User: Which surface of this short-chain dehydrogenase from Rhodobacterales does the nanobody cover?

Target: MMTNNASQRRFLVVGGTGMLAPLCQALPPKELVIAARFVSHHSQLLTFSNAVQRVELDYHSVPSANGFLQNLALWPNMQSCILWVHSPAQSFSQAVIQAFAQRRKPPHIIEVLGSQAMPTDLSRIAKLNPIRRTTVRLGRHQEPTGWRWLTHREISAKVALPLMKDHPTLGLDRI

Starting nanobody: DVQLVESGGGLVQPGGSLRLSCAASESINRNTMMAWYRQGPGEQRELVAVILRGDLTAYADSVKGRFTISRDNAKNMVYLLMSNLRPEDTAVYYCNRGPAGPWGQGTQVTVSS

A model of the two together, with the target as the first chain:
């Protein structure tokens, strides 16, 4: 099956099989890479087009994380990288950002943060070109009777807006 | 190329409503991604609302809860329903697939206090 054309991949979503699944379903499948723990989440494998490139990643596993970092070079045209990485693994986020920062045209980094998480520290990132990072903080929805957690679609919408501002054309599927 | 023609603007009092329309020359389907932008006097064009594949929608904070983007694929139309309009919503409104253009003439919305 010739659905994995690496030069067409413009979106990388790390950790996107749960809260960000609606966003992943809303992006062009031939341009999308999802990196997550697919083996342990088999029901989520059925929610995405076969044209999406799925990459097994456990960023708490050193061999898995290192393999993924080595494979970033497979996607030379990456334009956006959405990171949903829990704070104990922030060193993984830093390593991904560091690798992208070495590129002549680094992708836009969208870092999704839980309500109390600190953004990844970029002060020591060596880079060839300016790299841009937008933070999207998850939160609760305020209602007259109290607060509720955001739905997965609401979370995906919060990420979608900054993503669209930086992609002059989100194309239709071609061919 | 896709041609996009905006219409439905006009003069309205604060608190009023308008529905903007965007007619597309190509077929629109559930995979079509579209956006509304606006440009006020002396301002840069800003993203107002998007509709992505499978009808995932998102809105700028300044319009959230008041504006609704929608799509009618059978008619090749995208809409922006604007409610509870405010003077600061005064702008030329454009539809497009992204910020790079090309841009049409847009449709003027004027909310007079």
């Amino acid at each position: 099956m010739m659905t994995n054309n690496a030069s067409q991949r413009r979106f990388l979503v790390v950790g996107g099989t749960g809260m960000l699944a609606p966003l992943c379903q809303a992006l062009p499948p031939k341009e999308l890479v999802i990196a997550a723990r697919f083996v342990s989440h088999h029901s989520q494998l059925l929610t995405f087009s076969n044209a999406v490139q799925r990459v097994e990643l456990d960023y708490h596993s050193v061999p898995s994380a290192n393999g993924f970092l080595q494979n970033l070079a497979l996607w030379p045209n990456m334009q956006s990288c959405i990171l949903w990485v829990h704070s104990p693994a922030q060193s993984f986020s830093q390593a991904v950002i560091q690798a992208f920062a070495q590129r002549r045209k680094p992708p836009h980094i969208i870092e999704v943060l839980g309500s109390q998480a600190m953004p990844t520290d970029l002060s020591r990132i060596a880079k060839l070109n300016p790299i841009r990072r937008t933070t999207v903080r998850l939160g609760r929805h305020q209602e007259p009777t109290g607060w509720r957690w955001l739905t997965h679609r609401e979370i995906s919408a919060k990420v979608a807006l900054p993503l669209m501002k930086d992609h002059p054309t989100l194309g239709l599927d071609r061919i | 190329d896709v041609q996009l023609v905006e219409s439905g603007g006009g003069l309205v009092q604060p608190g009023g409503s308008l529905r903007l329309s965007c007619a597309a020359s190509e077929s629109i389907n559930r995979n079509t991604m579209m956006a509304w932008y606006r440009q006020g006097p002396g301002e840069q064009r800003e993203l107002v609302a998007v509709i992505l594949r499978g009808d995932l929608t998102a809105y700028a904070d300044s319009v959230k809860g008041r504006f609704t983007i929608s799509r009618d694929n059978a008619k090749n139309m995208v809409y922006l329903l604007m409610s509870n309009l405010r003077p600061e919503d005064t702008a030329v409104y454009y539809c497009n697939r992204g910020p790079a253009g090309p841009w049409g003439q847009g449709t003027q919305v004027t909310v007079s206090s």

Expert: It covers a largely nonpolar patch formed by two stretches of the target, L23 to P29 and the helix from R153 to K165. The binder meets it mainly through CDR2, helped by M33 in CDR1 and framework L47. Numbering is sequential along each chain, with no antibody scheme. All structures and binding effects here come from computation rather than measurement.

User: What does L52P+G54R do to the starting design, our incumbent?

Expert: It is predicted to destabilize the complex severely. No reliable pose emerges, so explanations are inferences. Binder L52 rests on target A26 and M164, while G54 only grazes target R153. Proline may distort CDR2, and arginine may repel R153.

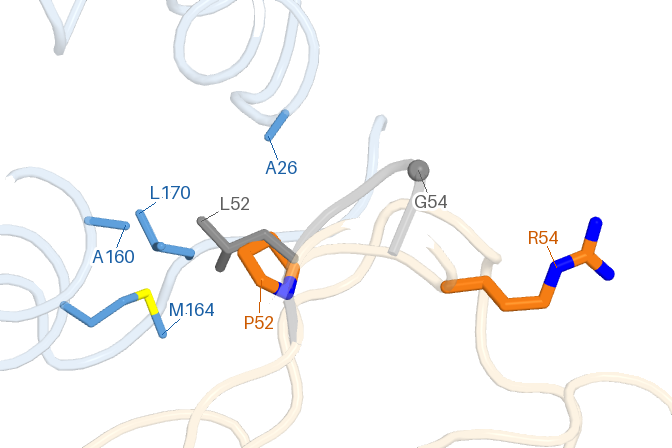
L52P+G54R on the incumbent's pose near target A26 and M164, with old side chains gray, new ones orange and target residues blue. Here and below, any dashes link polar atoms that lie close in one sampled model; a bond that most other predictions lack is treated as absent in the text.

User: And A58N+Y59E+A100Y?

Expert: This mutant underperforms badly in silico, with no dependable pose. Binder A58 lies against target A157 and L161, a nonpolar spot that may suit asparagine poorly. Y59 and A100 only skim target L161 and P168, respectively.

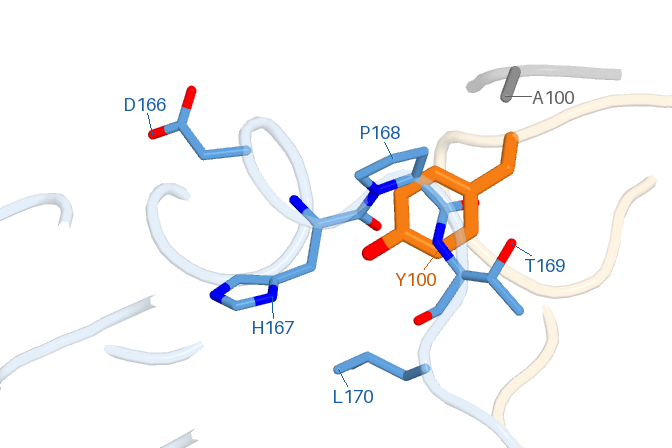
A100Y on the incumbent's pose, beside target H167, P168 and T169.

User: How about L56I+Y59L?

Expert: A much weaker binder is expected, and its placement is uncertain. In the incumbent, L56 nestles among target L23, A26, R153 and S156. Isoleucine branches nearer the backbone and may fit poorly there, though Y59L could also contribute.

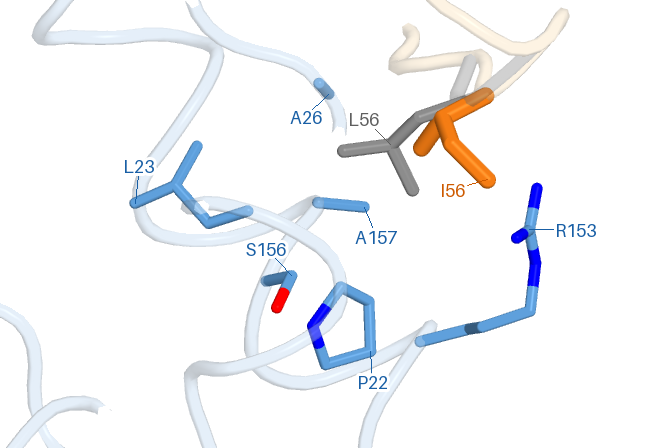
L56I on the incumbent's pose, among target L23, A26, R153 and S156.

User: What happens with L56Y+P99V?

Expert: The pair is predicted to destabilize the complex greatly, leaving no credible pose. Tyrosine brings a ring and a hydroxyl to the L56 site, while valine frees the CDR3 backbone where P99 brushes target M164, K165, H167 and P168. Either could be responsible.

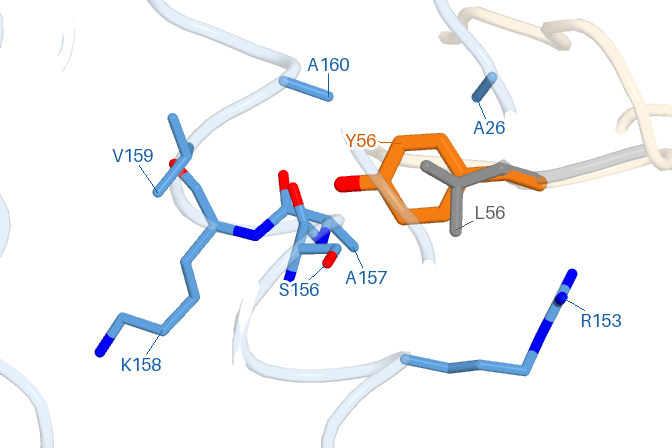
L56Y on the incumbent's pose, near target A26, S156, A157 and A160.

User: And Y59V+G101R?

Expert: This mutant outperforms in silico and becomes the incumbent. Binder G101 has no lasting contact, but R101 leans on target T169, hydrogen-bonds to the G171 backbone and forms a salt bridge with D173. Binder R97 and A100 also gain backbone hydrogen bonds to target L170 and P168, respectively. V59 only grazes target L161, as tyrosine does, so anchoring CDR3 is the likelier explanation, although neither substitution is tested alone.

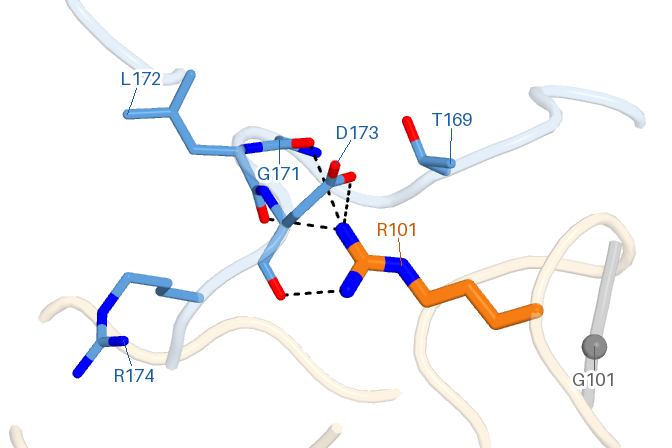
G101R near target T169, G171 and D173, with the old binder laid onto the new pose.

User: What about T32Y+A100L?

Expert: It is expected to be a weaker binder. The pose shifts, and in CDR1, Y32 loses threonine's contact with target I175. L100 touches target H167 instead of bonding to the P168 backbone. New hydrogen bonds elsewhere apparently do not compensate.

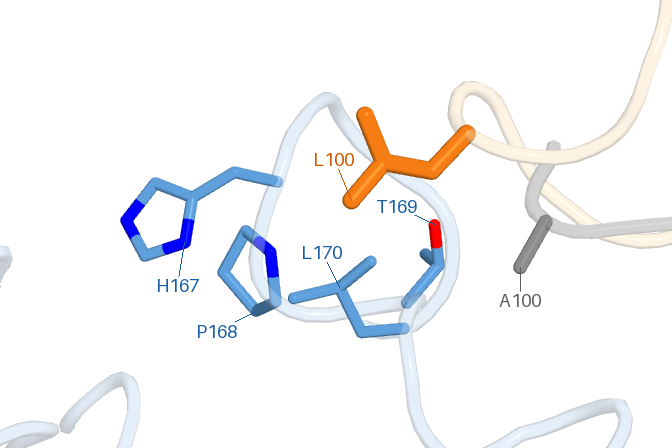
A100L beside target H167 and P168.

User: How does M33F+T57V fare?

Expert: It underperforms in silico. Binder F33 keeps methionine's contacts with target P28 and L170 and adds M164, while position 57 still just skims target A157. However, binder A100 loses its backbone bond to target P168, and R101 trades target T169 for L172. The ring may nudge CDR3 out of place.

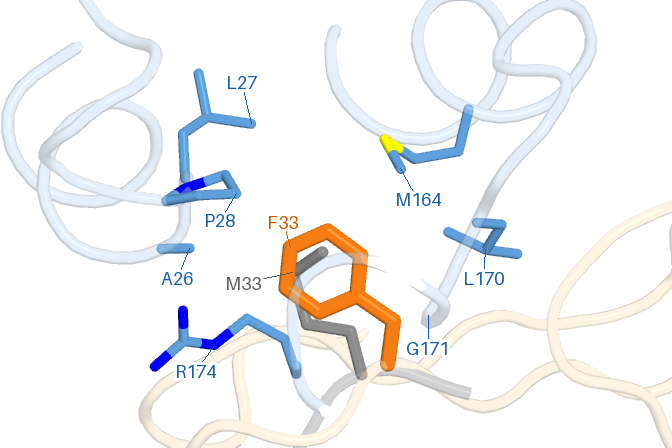
M33F among target P28, M164 and L170.

User: And L52F+R53N+R97V?

Expert: These are predicted to destabilize the complex sharply, and no trustworthy pose results. Each replaces a well-engaged binder residue: L52 sits on target A26 and M164, R53 lies along A26, L27 and P29, and R97 hydrogen-bonds to the L170 backbone. Their effects cannot be separated.

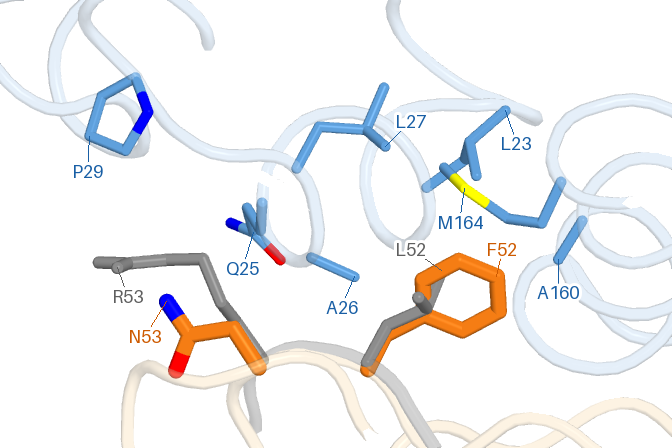
L52F+R53N on the incumbent's pose, near target A26, L27, P29 and M164.

User: What does L56V+R97L give?

Expert: A far weaker binder is expected, with an unresolved pose. Valine is shorter than L56 and may fall short of target L23, A26 and S156. Leucine's side chain cannot donate hydrogen bonds as R97 can near target L170.

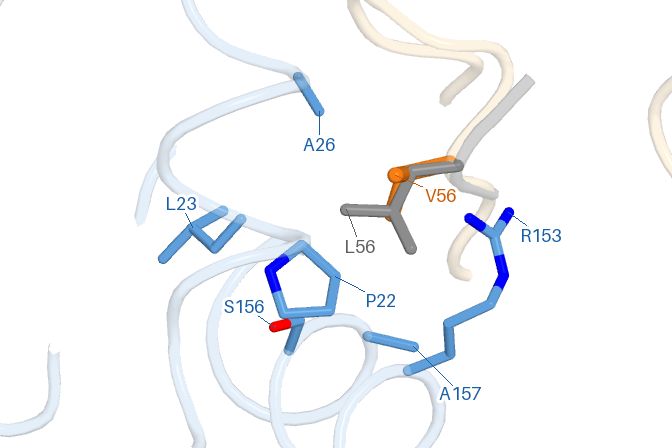
L56V on the incumbent's pose, near target L23, A26 and S156.

User: How about M33L+A35L+R101Q?

Expert: In silico, this mutant underperforms, and its pose shifts. Binder L33 exchanges target P28 for M164, and position 35 goes from brushing target L170 to brushing M164. Neutral Q101 loses the salt bridge to target D173, and binder R97 loses its backbone pairing with L170, suggesting a looser CDR3.

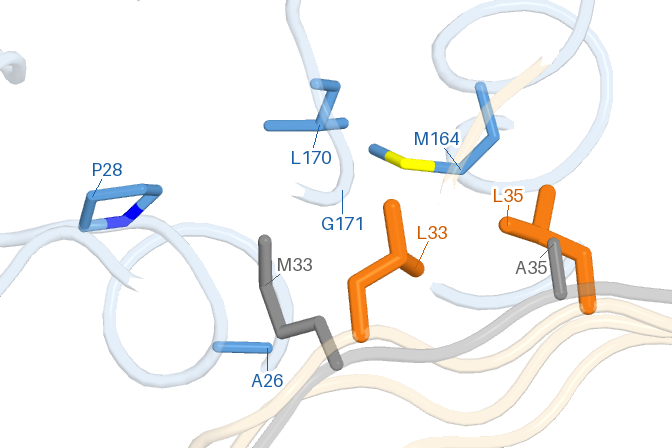
M33L+A35L near target P28, M164 and L170.

User: And T32I+R53Y+L56E?

Expert: The complex is predicted to be heavily destabilized, with the nanobody docked differently. Binder I32 moves to target R153 and E154, Y53 to H141 and E143, and E56 forms a salt bridge with K158. Both CDR2 positions abandon target A26, perhaps because a charge is unwelcome in the largely nonpolar site that L56 fills.

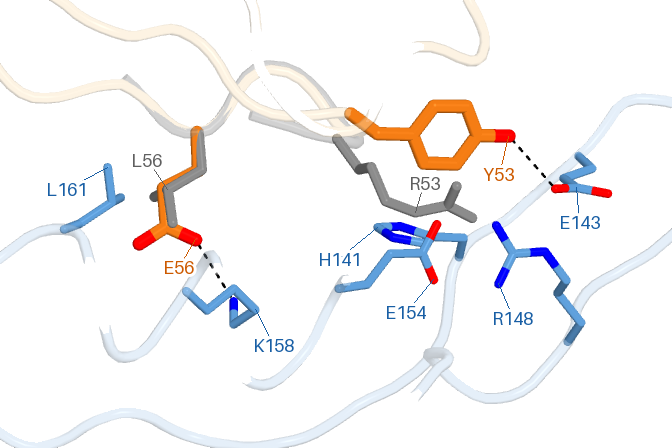
R53Y+L56E near target H141, E143 and K158, with the old binder laid onto the new pose.

User: What about V50F+V59M+A100Y?

Expert: It underperforms by a wide margin in silico. Binder F50 extends valine's contact with target M164 to A160 and L161, M59 still grazes L161, and Y100 touches target P168 without the backbone bond. Binder M33, L47 and R53 each lose an interaction, so the added bulk may pry neighbors away.

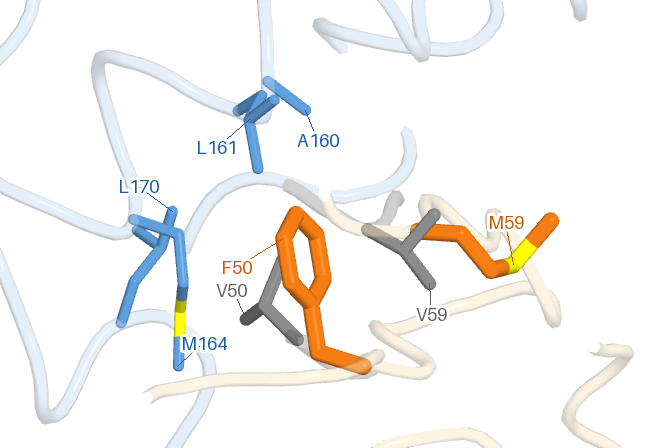
V50F+V59M beside target A160, L161 and M164.

User: And L56V+N96F+R97K?

Expert: This is expected to be a much weaker binder, with no convincing pose. Valine again shortens position 56, and phenylalanine adds bulk where binder N96 skims target L170. Lysine keeps the charge of R97 but not its hydrogen-bonding geometry. The cause remains ambiguous.

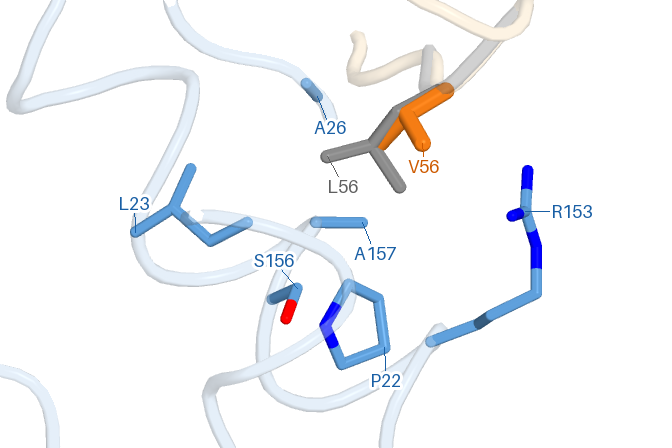
L56V on the incumbent's pose, beside target P22, L23, A26 and S156.

User: What does T32E+V50I do?

Expert: It is predicted to destabilize the complex. Binder E32 loses target I175, while I50 reaches A160 and L161 as well as M164. The pose shifts, taking binder M33 off target P28 and L170 and breaking the backbone pairing of R97. Again, a larger residue at 50 accompanies losses elsewhere.

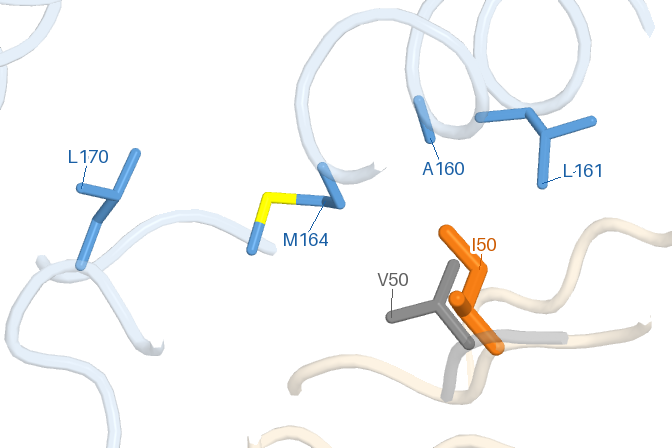
V50I beside target A160, L161 and M164.

User: How about M33R+V59Y+R101G?

Expert: This mutant underperforms markedly in silico. Two substitutions restore starting residues, and G101 gives up arginine's contacts with target T169, G171 and D173. In a shifted pose, binder R33 hydrogen-bonds to the target backbone at L170 and G171 but leaves P28, while binder R53 loses its bond to A26. Arginine at 33 apparently cannot make up for these losses.

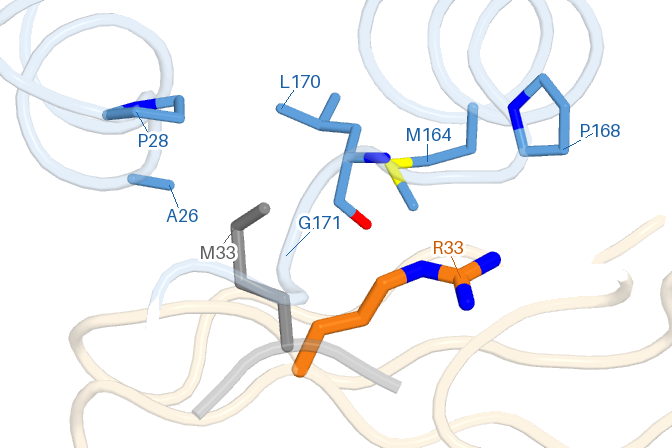
M33R near target P28, L170 and G171.

User: And S27I+L52G?

Expert: Much weaker binding is expected, and the pose is undetermined. Binder S27 hardly meets target I175, so the likelier cause is glycine removing the side chain that spans target A26 and M164.

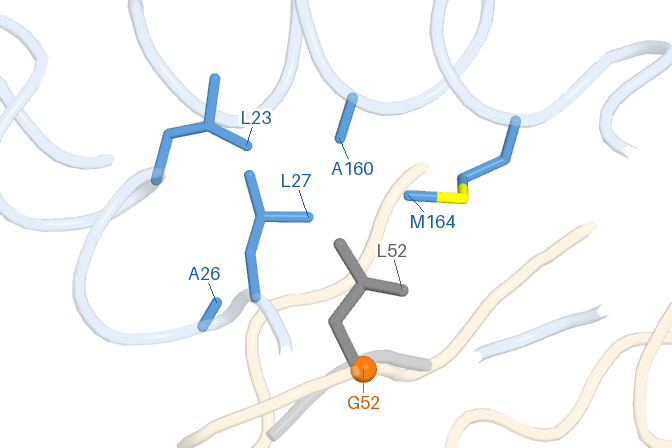
L52G on the incumbent's pose, near target A26 and M164.

User: What happens with P99Q+R101W?

Expert: The pair is predicted to destabilize the complex. Binder Q99 swaps proline's packing against target H167 and P168 for a hydrogen bond to the K165 backbone. W101 finds no steady partner, forfeiting arginine's contacts, including the salt bridge to target D173. Bulk alone seems insufficient there.

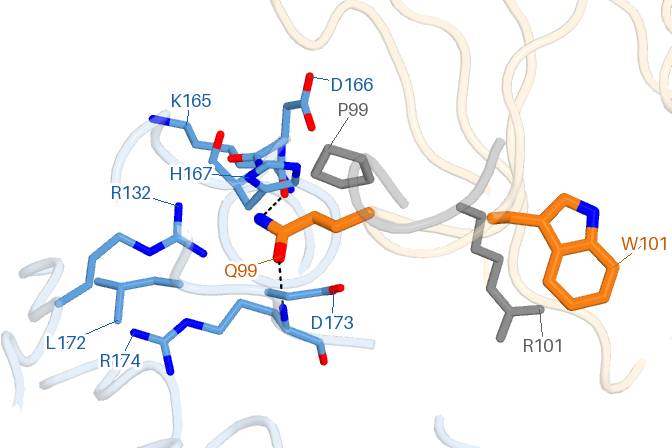
P99Q+R101W near target K165, H167 and D173, with the old binder laid onto the new pose.

User: And N31D+G54L+L56F?

Expert: This mutant is expected to be a stronger binder and becomes the incumbent. Binder F56 keeps leucine's contacts with target L23, A26 and S156 and adds P22, A157 and A160. Binder R53 gains hydrogen bonds to the target backbone at Q25 and L27, though it stops packing against L27. Position 31 stays out of steady contact, and 54 goes from grazing target R153 to grazing Q25.

Fuller packing between the target's helices probably helps, but F56 is not isolated. The earlier L56Y result may therefore reflect the hydroxyl or its partner P99V more than ring size.

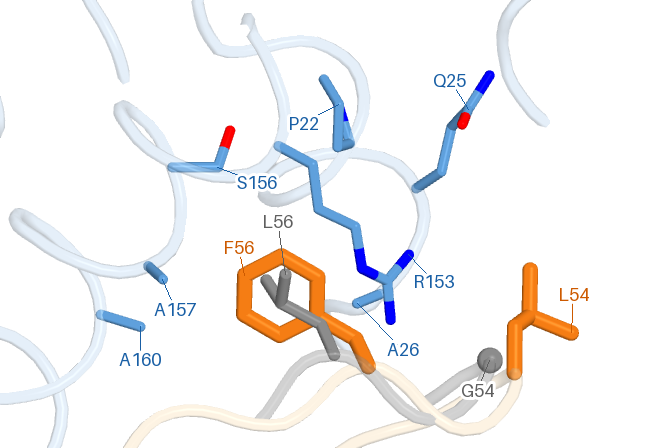
L56F+G54L near target P22, Q25, A26, S156, A157 and A160.

User: Which design is best overall?

Expert: The incumbent, carrying N31D+G54L+L56F+Y59V+G101R, far outperforms the starting design in silico and has a confidently modelled interface.

Its sequence: DVQLVESGGGLVQPGGSLRLSCAASESINRDTMMAWYRQGPGEQRELVAVILRLDFTAVADSVKGRFTISRDNAKNMVYLLMSNLRPEDTAVYYCNRGPARPWGQGTQVTVSS

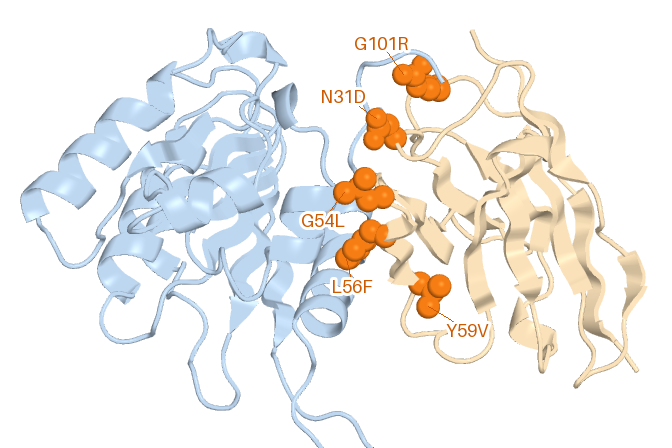
The whole final complex, with the target pale blue, the binder pale orange and side chains that differ from the start as orange spheres.

User: What does this target want from a binder?

Expert: The predictions favor nonpolar coverage of its helices, bordered by hydrogen bonds to its backbone. On the binder, that means phenylalanine at 56 between target P22 and A160, leucine at 52 across A26 and M164, and small A58 against A157 and L161. Binder L47 covers target L161, M164 and K165, flexible M33 bridges P28 and L170, and R53 bonds to the backbone from Q25 to L27.

In CDR3, they favor R97, P99 and A100 along the target loop from H167 to L170, with arginine at 101. That arginine retains target T169 in the final model, but its salt bridge to D173 is not evident there, so the charge pairing is less certain.

They disfavor extra bulk at binder positions 50 and 100, branching near the backbone or negative charge at 56, and replacing M33, L52, R53 or R97. Because every mutant combines substitutions, these preferences are inferences. Across them, extra contacts at one position tend to fare poorly when neighboring residues lose their hold on the target.